Engineer: What is the target, and where is its site?

Analyst: It is ChrR, a bacterial anti-ECF sigma factor, or possibly one domain of it. The site spans strands and loops, with hydrophobic, polar and acidic side chains. Every structure and binding outcome here is predicted, and none is measured.

Engineer: The target sequence is: MTEIVWKRLEDVTPQYVTEGISVCLLWQGKSNSQAMVVEIAPGAKWNGIDSHDDNSEEIFVISGIFNDGLRDYPAGTFIHHPIGSSHIPQSMTGCKLFIFYPAKLSK

The starting antibody Fv is: VH: QVQLVQSGAEVKKPGASVKVSCKASGYTFTGYEMHWVRQAPGQGLEWIGYILPYNGNTYYNQKFKNRVTMTRDTSTSTAYMELSRLRSEDTAVYYCARFHSNPFRPTFRMDIWGQGTTLTVSS VL: DIQMTQSPSSLSASVGDRVTITCKASQSVQKYGFKYLNWYQQKPGKAPKLLIYAASILQSGVPSRFSGSGSGTDFTLTISPVQAEDFATYYCQQVYELPYTFGAGTKLELK

A model of the two together, with the target as the first chain:
Amino acid sequence: MTEIVWKRLEDVTPQYVTEGISVCLLWQGKSNSQAMVVEIAPGAKWNGIDSHDDNSEEIFVISGIFNDGLRDYPAGTFIHHPIGSSHIPQSMTGCKLFIFYPAKLSK
Amino acid sequence: QVQLVQSGAEVKKPGASVKVSCKASGYTFTGYEMHWVRQAPGQGLEWIGYILPYNGNTYYNQKFKNRVTMTRDTSTSTAYMELSRLRSEDTAVYYCARFHSNPFRPTFRMDIWGQGTTLTVSS
Amino acid sequence: DIQMTQSPSSLSASVGDRVTITCKASQSVQKYGFKYLNWYQQKPGKAPKLLIYAASILQSGVPSRFSGSGSGTDFTLTISPVQAEDFATYYCQQVYELPYTFGAGTKLELK
Repeated sequence: MTEIVWKRLEDVTPQYVTEGISVCLLWQGKSNSQAMVVEIAPGAKWNGIDSHDDNSEEIFVISGIFNDGLRDYPAGTFIHHPIGSSHIPQSMTGCKLFIFYPAKLSK
Repeated sequence: QVQLVQSGAEVKKPGASVKVSCKASGYTFTGYEMHWVRQAPGQGLEWIGYILPYNGNTYYNQKFKNRVTMTRDTSTSTAYMELSRLRSEDTAVYYCARFHSNPFRPTFRMDIWGQGTTLTVSS
Repeated sequence: DIQMTQSPSSLSASVGDRVTITCKASQSVQKYGFKYLNWYQQKPGKAPKLLIYAASILQSGVPSRFSGSGSGTDFTLTISPVQAEDFATYYCQQVYELPYTFGAGTKLELK
């Protein structure tokens, strides 16, 4: 029997990875799959490189303007970052993102 | 295959400089950080700093401030570390290592290492 | 700077034994649920090899006889059962804050 998992964002304590970037984990699945909301404060920029070698990264911009180091994405944008891609997440305006890491199919 | 191949052994006199290369293959060079670590004979590991091949940004351990310069050439997928004003205590094996970084899932690690470059500094 | 203290500095074990190596950080290397602690194996004349990251996650291709645990400031690497190829020096590393730092190493000698 598969259980429905649900969570209100306001009930999740944000975890700050660095100044200006926080993560609210909503769901943890198999094969390192996850769903989360990420908030990037105005002017915040990741000082390293965001690399994806285990899962693709599916992003929906909830609010504000997200920049992945290549271009700006306004609210309402869906972005697929394939396995093997990398970027430098940042936002001049601040933004809120829904991010899903799907399970990688095993052989 | 993902691999990092470093330049050969170097012998230098005190006061000289050395430049070690690290050629990446089998992955997108600009998609990962490149870190440098050294190991003096019979000693543990010491972190030197990193370069972001994507944009050339660097961060150096304060211990090496003003003596280390890291650069890269994205057209050859090669990172470089130069150490100047060499002293006998700089005698060590120098490693490059690919560093995994993810700000939303922070599982930071050095997952691929070069074979090491032996530097000997002696009169 | 965060200092990493490993113990013991060396130990001897027989094939088939259970070995535990400890690593203590001078301050917490955990932020909420994220543990910024890695383990590496180094054999003589070779580069270090990543074994475990995030305190307990096994790197791909690493045998399941290696395991990691711990939280906050106190972490352990366990090898069970020890095999002949496990003769090596083991290092912990914090990746919580720059500059990243390693423990001084633990040498595992078989016999």

Numbering is sequential along each chain. What happens to affinity when heavy P103A is introduced?

Analyst: Predicted affinity rises. In CDR-H3, alanine keeps proline's contacts with target Trp46 and Asp50, adds Pro89, and forms a backbone hydrogen bond to Asp50. Proline lacks a backbone NH, so freeing that group may explain the gain, though nearby hydrogen bonds also rearrange. This variant becomes the working design.

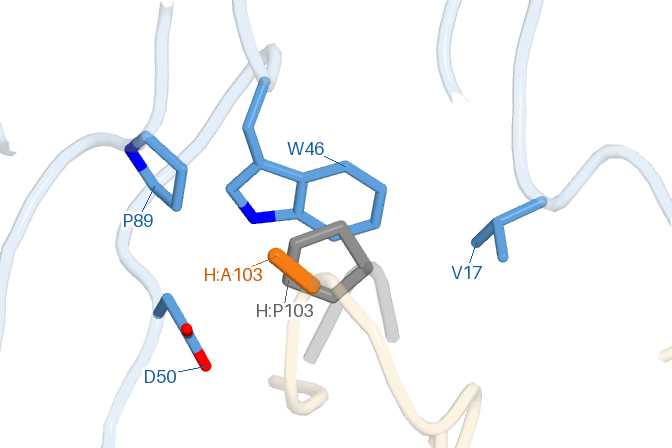
Heavy P103A, with the old side chain gray, the new one orange, and target Val17, Trp46, Asp50 and Pro89 blue. Dashes in these pictures mark polar contacts in a single prediction; the text follows the consensus of the predictions, so the two can differ.

Engineer: Gain, loss or no change from light I57P?

Analyst: A predicted loss. The CDR-L2 isoleucine rests against target Asn32, whereas proline finds no stable contact. Light Tyr53 also loses its hydrogen bond to target Asp54, suggesting that proline disturbs its surroundings. Isoleucine stays.

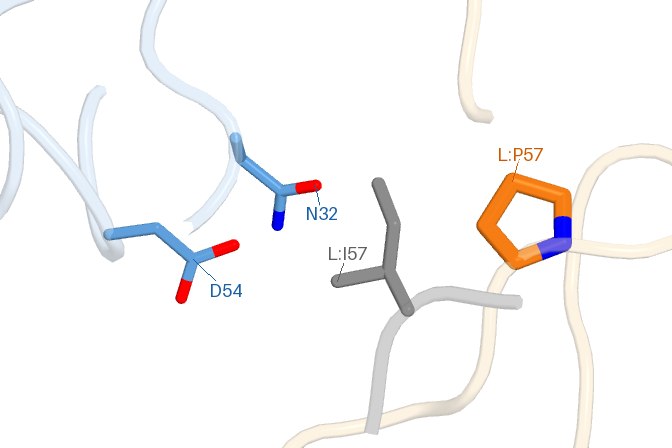
Light I57P with target Asn32 and Asp54.

Engineer: What's heavy T30A likely to do to binding?

Analyst: Likely diminish it. At this CDR-H1 position, both residues only graze target Ile49, and the variant even adds hydrogen bonds elsewhere. The contacts don't explain the predicted decline. Threonine stays.

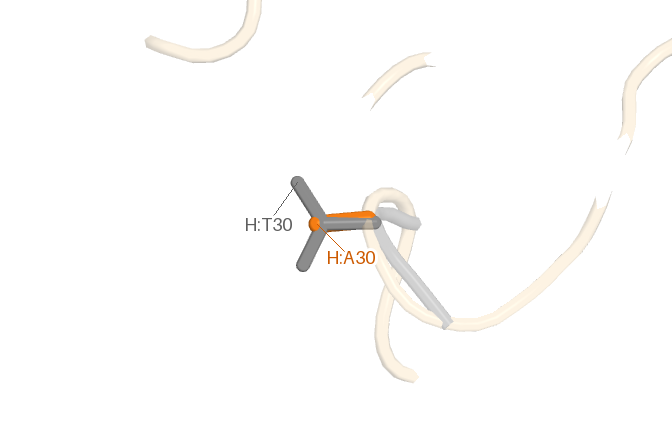
Heavy T30A, with the old binder laid onto the new pose and no target residue close enough to draw.

Engineer: Does heavy G31D make this a better binder?

Analyst: No, a far worse one in the prediction. The CDR-H1 glycine lightly brushes target Ile49, while aspartate lies against Ser86. A negative charge may be unwelcome near this acidic site, or the loop may need glycine's flexibility. Glycine is kept.

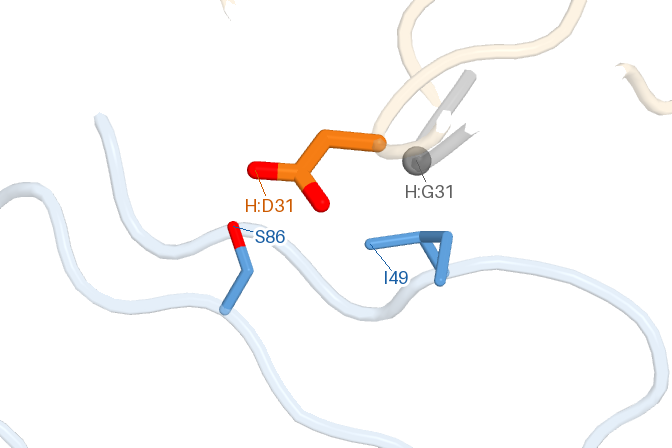
Heavy G31D with target Ile49 and Ser86.

Engineer: How would binding shift if the binder took on light Y36D?

Analyst: It would be expected to weaken. The CDR-L1 tyrosine hydrogen-bonds to target Gln15. Aspartate makes no lasting contact, probably because it is too short to span the gap, so tyrosine remains.

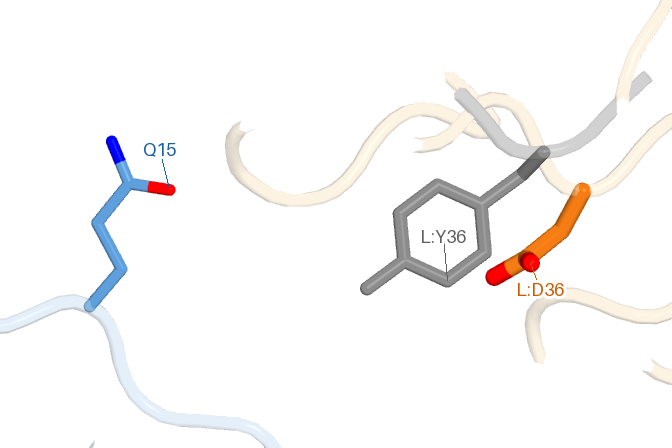
Light Y36D with target Gln15.

Engineer: How does the heavy H100R substitution alter the interaction?

Analyst: The modelled interaction is diminished. The CDR-H3 histidine only skims target Ser51 and Asp53, while arginine presses against Asp53 and forms a salt bridge. Confining and desolvating a long, charged side chain may cost more than that pairing returns. The working design is unchanged.

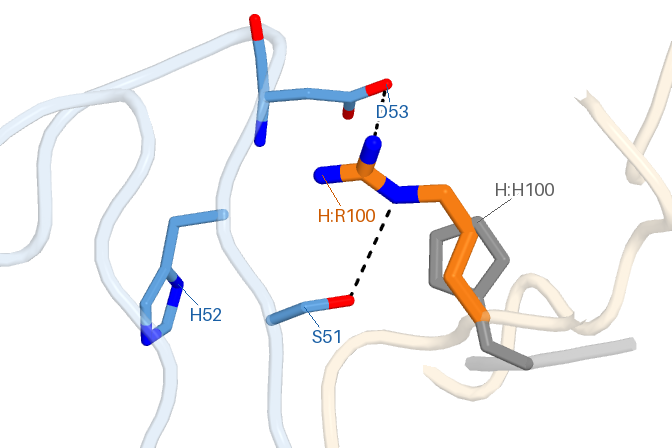
Heavy H100R with target Ser51, His52 and Asp53.

Engineer: What happens to affinity with heavy R105P?

Analyst: Predicted affinity falls sharply. This CDR-H3 arginine hydrogen-bonds to target Gln34, Asn55 and the Asn32 backbone, and lies against Met36 and Tyr101. Proline retains only a faint contact with Gln34. It has neither arginine's reach nor its hydrogen-bond donors, which probably accounts for the drop. Arginine stays.

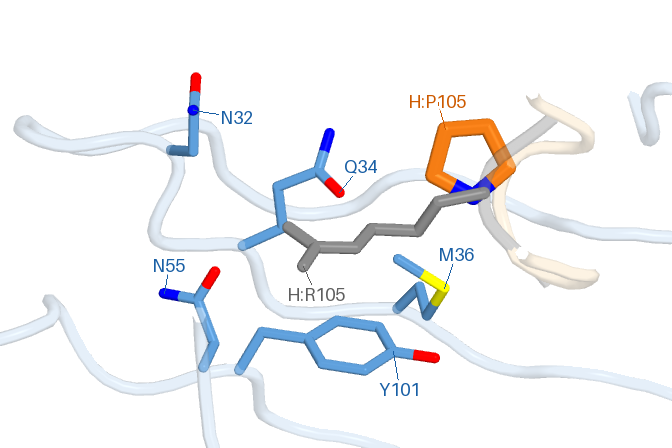
Heavy R105P with target Asn32, Gln34, Met36, Asn55 and Tyr101.

Engineer: Gain, loss or no change from heavy P106Q?

Analyst: A large predicted gain. Both residues meet target Val17 from CDR-H3, so the contact changes lie elsewhere. Heavy Gly31 gains a backbone hydrogen bond to target Ser51, and heavy His100 engages target Ser51 and the Asp53 backbone. Some contacts go, including that of heavy Arg105 with target Met36. Removing proline's constraint may let the loop settle better. This variant becomes the working design.

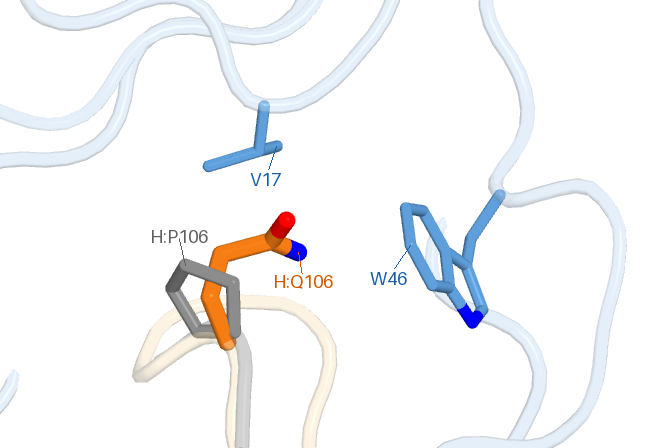
Heavy P106Q with target Val17 and Trp46.

Engineer: What's heavy Y32L likely to do to binding?

Analyst: Likely nothing much, by the prediction. The CDR-H1 tyrosine contacts target Ser51 and Asp53, hydrogen-bonding to the latter, while leucine only brushes Ile49, Ser51 and Ser86. Heavy Arg98 also loses its salt bridge to target Asp53, but new hydrogen bonds from CDR-H3 to target Ser51 may compensate. Tyrosine is retained.

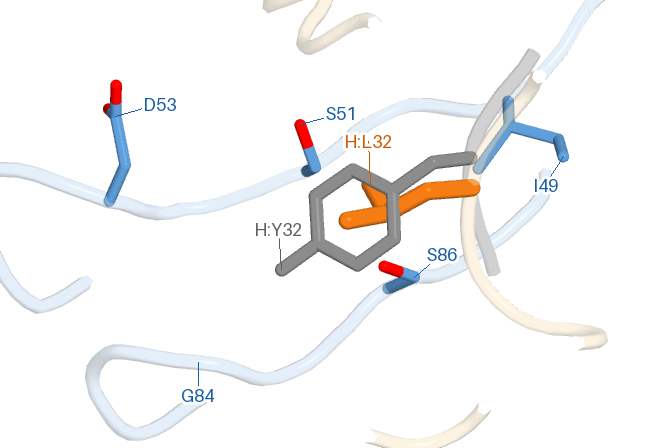
Heavy Y32L with target Ile49, Ser51, Asp53, Gly84 and Ser86.

Engineer: Does heavy F104M make this a better binder?

Analyst: No, it is predicted to be a worse one. The CDR-H3 phenylalanine sits in a hydrophobic cluster of target Ile21, Val23, Val38, Pro89 and Ile99. Methionine reaches all but Ile99, and heavy Ala103 loses its packing against target Asp50. A flexible chain probably fills this space less well than a flat ring. Phenylalanine stays.

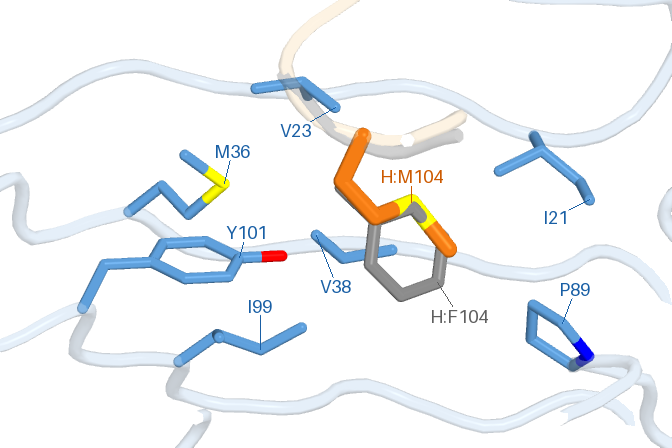
Heavy F104M with target Ile21, Val23, Val38, Pro89 and Ile99.

Engineer: How would binding shift with heavy F104L?

Analyst: It would be expected to weaken greatly. Of phenylalanine's partners on the target, leucine keeps only Val38. It is hydrophobic too, but shorter than phenylalanine or methionine, so reach and shape appear to matter. The substitution is not carried forward.

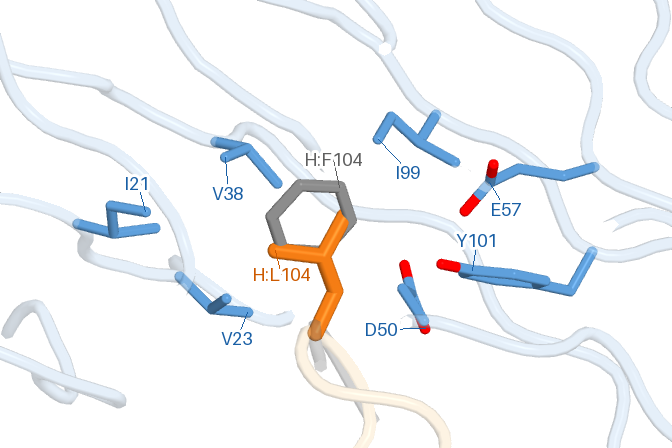
Heavy F104L with target Ile21, Val23, Val38 and Ile99.

Engineer: How does heavy Q106Y alter the interaction?

Analyst: The computed interaction is greatly diminished. Tyrosine keeps glutamine's contact with target Val17, adds Val23, and hydrogen-bonds to the Gln15 backbone. However, light Lys31, Phe34 and Ile57 lose contacts with target Tyr16, Val17 and Asn32, respectively. The bulky ring may make room for itself at the light chain's expense. Glutamine stays.

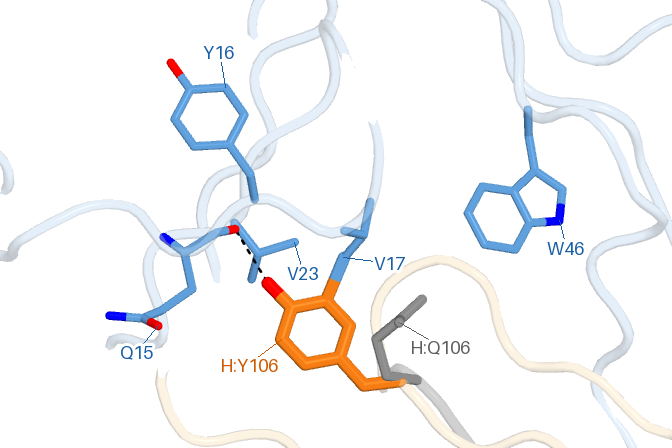
Heavy Q106Y with target Gln15, Tyr16, Val17, Val23 and Trp46.

Engineer: What happens to affinity when heavy S101Y is introduced?

Analyst: Predicted affinity falls steeply. The CDR-H3 serine pairs with target Ser51 through a backbone-to-backbone hydrogen bond. Tyrosine preserves that bond and spreads across target Trp46, Gly48, Ile49 and Asp50. Meanwhile, heavy Phe108 loses its packing against target Trp46, and heavy Gly31 and His100 lose contacts with target Ser51. The ring plausibly crowds out useful neighbours, and serine is kept.

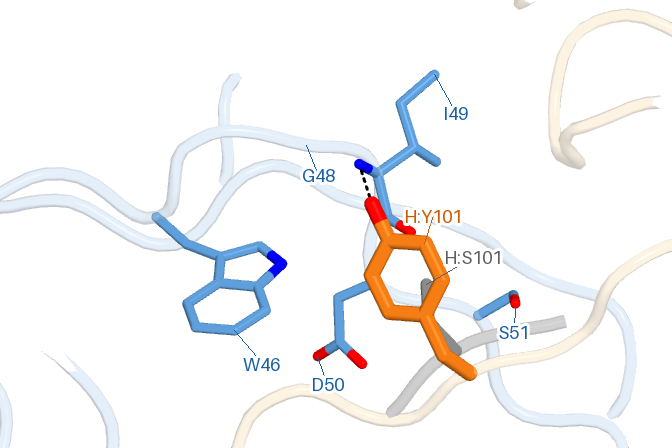
Heavy S101Y with target Trp46, Gly48, Ile49, Asp50 and Ser51.

Engineer: Gain, loss or no change from heavy H100V?

Analyst: A predicted gain. In the working design, histidine lies against target Ser51 and Asp53 and hydrogen-bonds to the Asp53 backbone. Valine hardly reaches either, so the contacts don't explain the improvement. Taken with arginine's result, it suggests that a compact, uncharged residue suits this part of CDR-H3. Valine joins the working design.

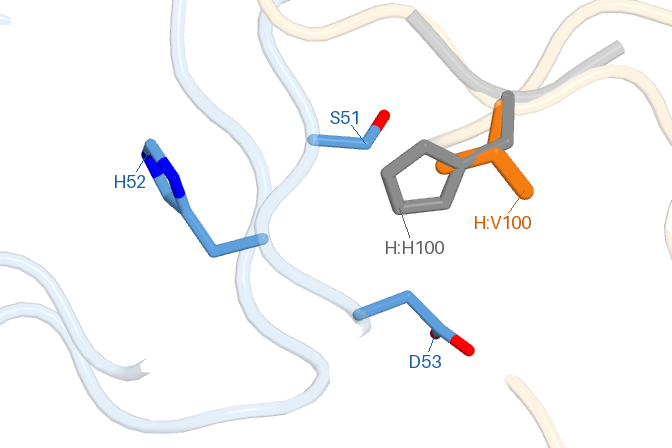
Heavy H100V with target Ser51, His52 and Asp53.

Engineer: What's light K31R likely to do to binding?

Analyst: Likely nothing, as predicted binding is about the same. Lysine and arginine both hydrogen-bond from CDR-L1 to the backbone of target Tyr16, and either long, positive donor seems adequate. Lysine remains.

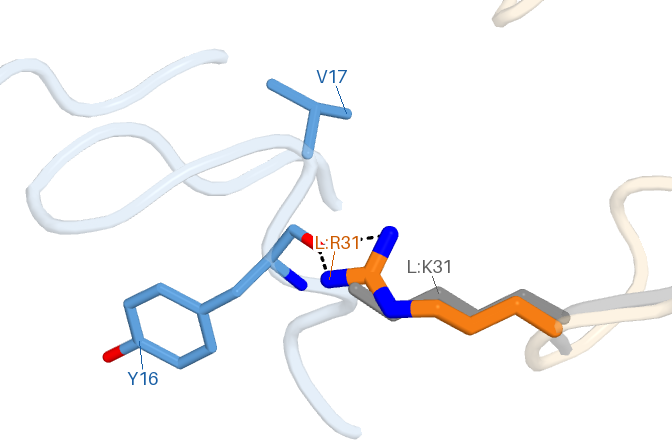
Light K31R with target Tyr16 and Val17.

Engineer: Does heavy R105W make this a better binder?

Analyst: No, a much worse one as modelled. Tryptophan covers target Asn32, Gln34, Asn55 and Tyr101, but of arginine's hydrogen-bond partners it keeps only Gln34. Light Tyr32 also loses its hold on target Tyr16. Bulk apparently cannot replace arginine's polar network, and arginine stays.

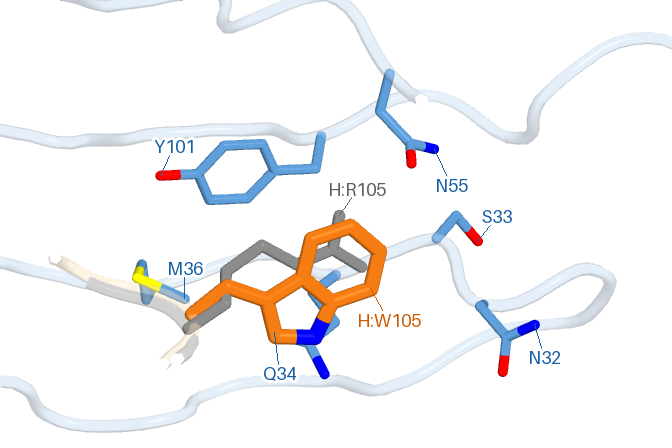
Heavy R105W with target Asn32, Gln34, Asn55 and Tyr101.

Engineer: Which design comes out best overall?

Analyst: The one carrying heavy P103A, P106Q and H100V. It is predicted to bind far better than the start, and its interface is modelled with confidence.

Its sequence is: VH: QVQLVQSGAEVKKPGASVKVSCKASGYTFTGYEMHWVRQAPGQGLEWIGYILPYNGNTYYNQKFKNRVTMTRDTSTSTAYMELSRLRSEDTAVYYCARFVSNAFRQTFRMDIWGQGTTLTVSS VL: DIQMTQSPSSLSASVGDRVTITCKASQSVQKYGFKYLNWYQQKPGKAPKLLIYAASILQSGVPSRFSGSGSGTDFTLTISPVQAEDFATYYCQQVYELPYTFGAGTKLELK

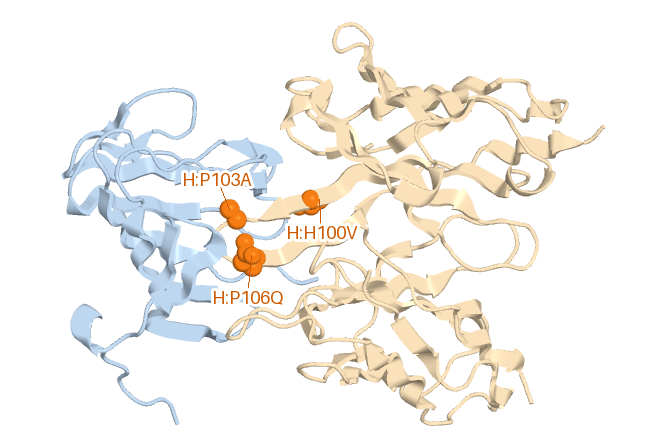
The whole final complex, with the target pale blue, the binder pale orange, and the side chains that differ from the start as orange spheres.

Engineer: What does this target want from a binder?

Analyst: The predictions favor an interface built on CDR-H3. Heavy Phe104 supplies an aromatic ring for the hydrophobic cluster, and heavy Arg105 supplies a long hydrogen-bond donor for target Asn32, Gln34 and Asn55. Around them, the preferred heavy residues are modest in size: compact Val100, small Ser101 and Ala103 with their backbone hydrogen bonds, and flexible Gln106 beside target Val17.

Outside that loop, they favor keeping heavy Thr30 and Gly31, light Tyr36 to reach target Gln15, and light Ile57 against target Asn32. Heavy position 32 tolerates leucine, and light position 31 takes lysine or arginine.

They disfavor proline at heavy 103, 105 and 106 or light 57, aspartate at heavy 31 or light 36, and methionine or leucine at heavy 104. Added contacts are an unreliable guide here: a salt bridge from heavy 100 and large rings at heavy 101, 105 or 106 all come with weaker predicted binding.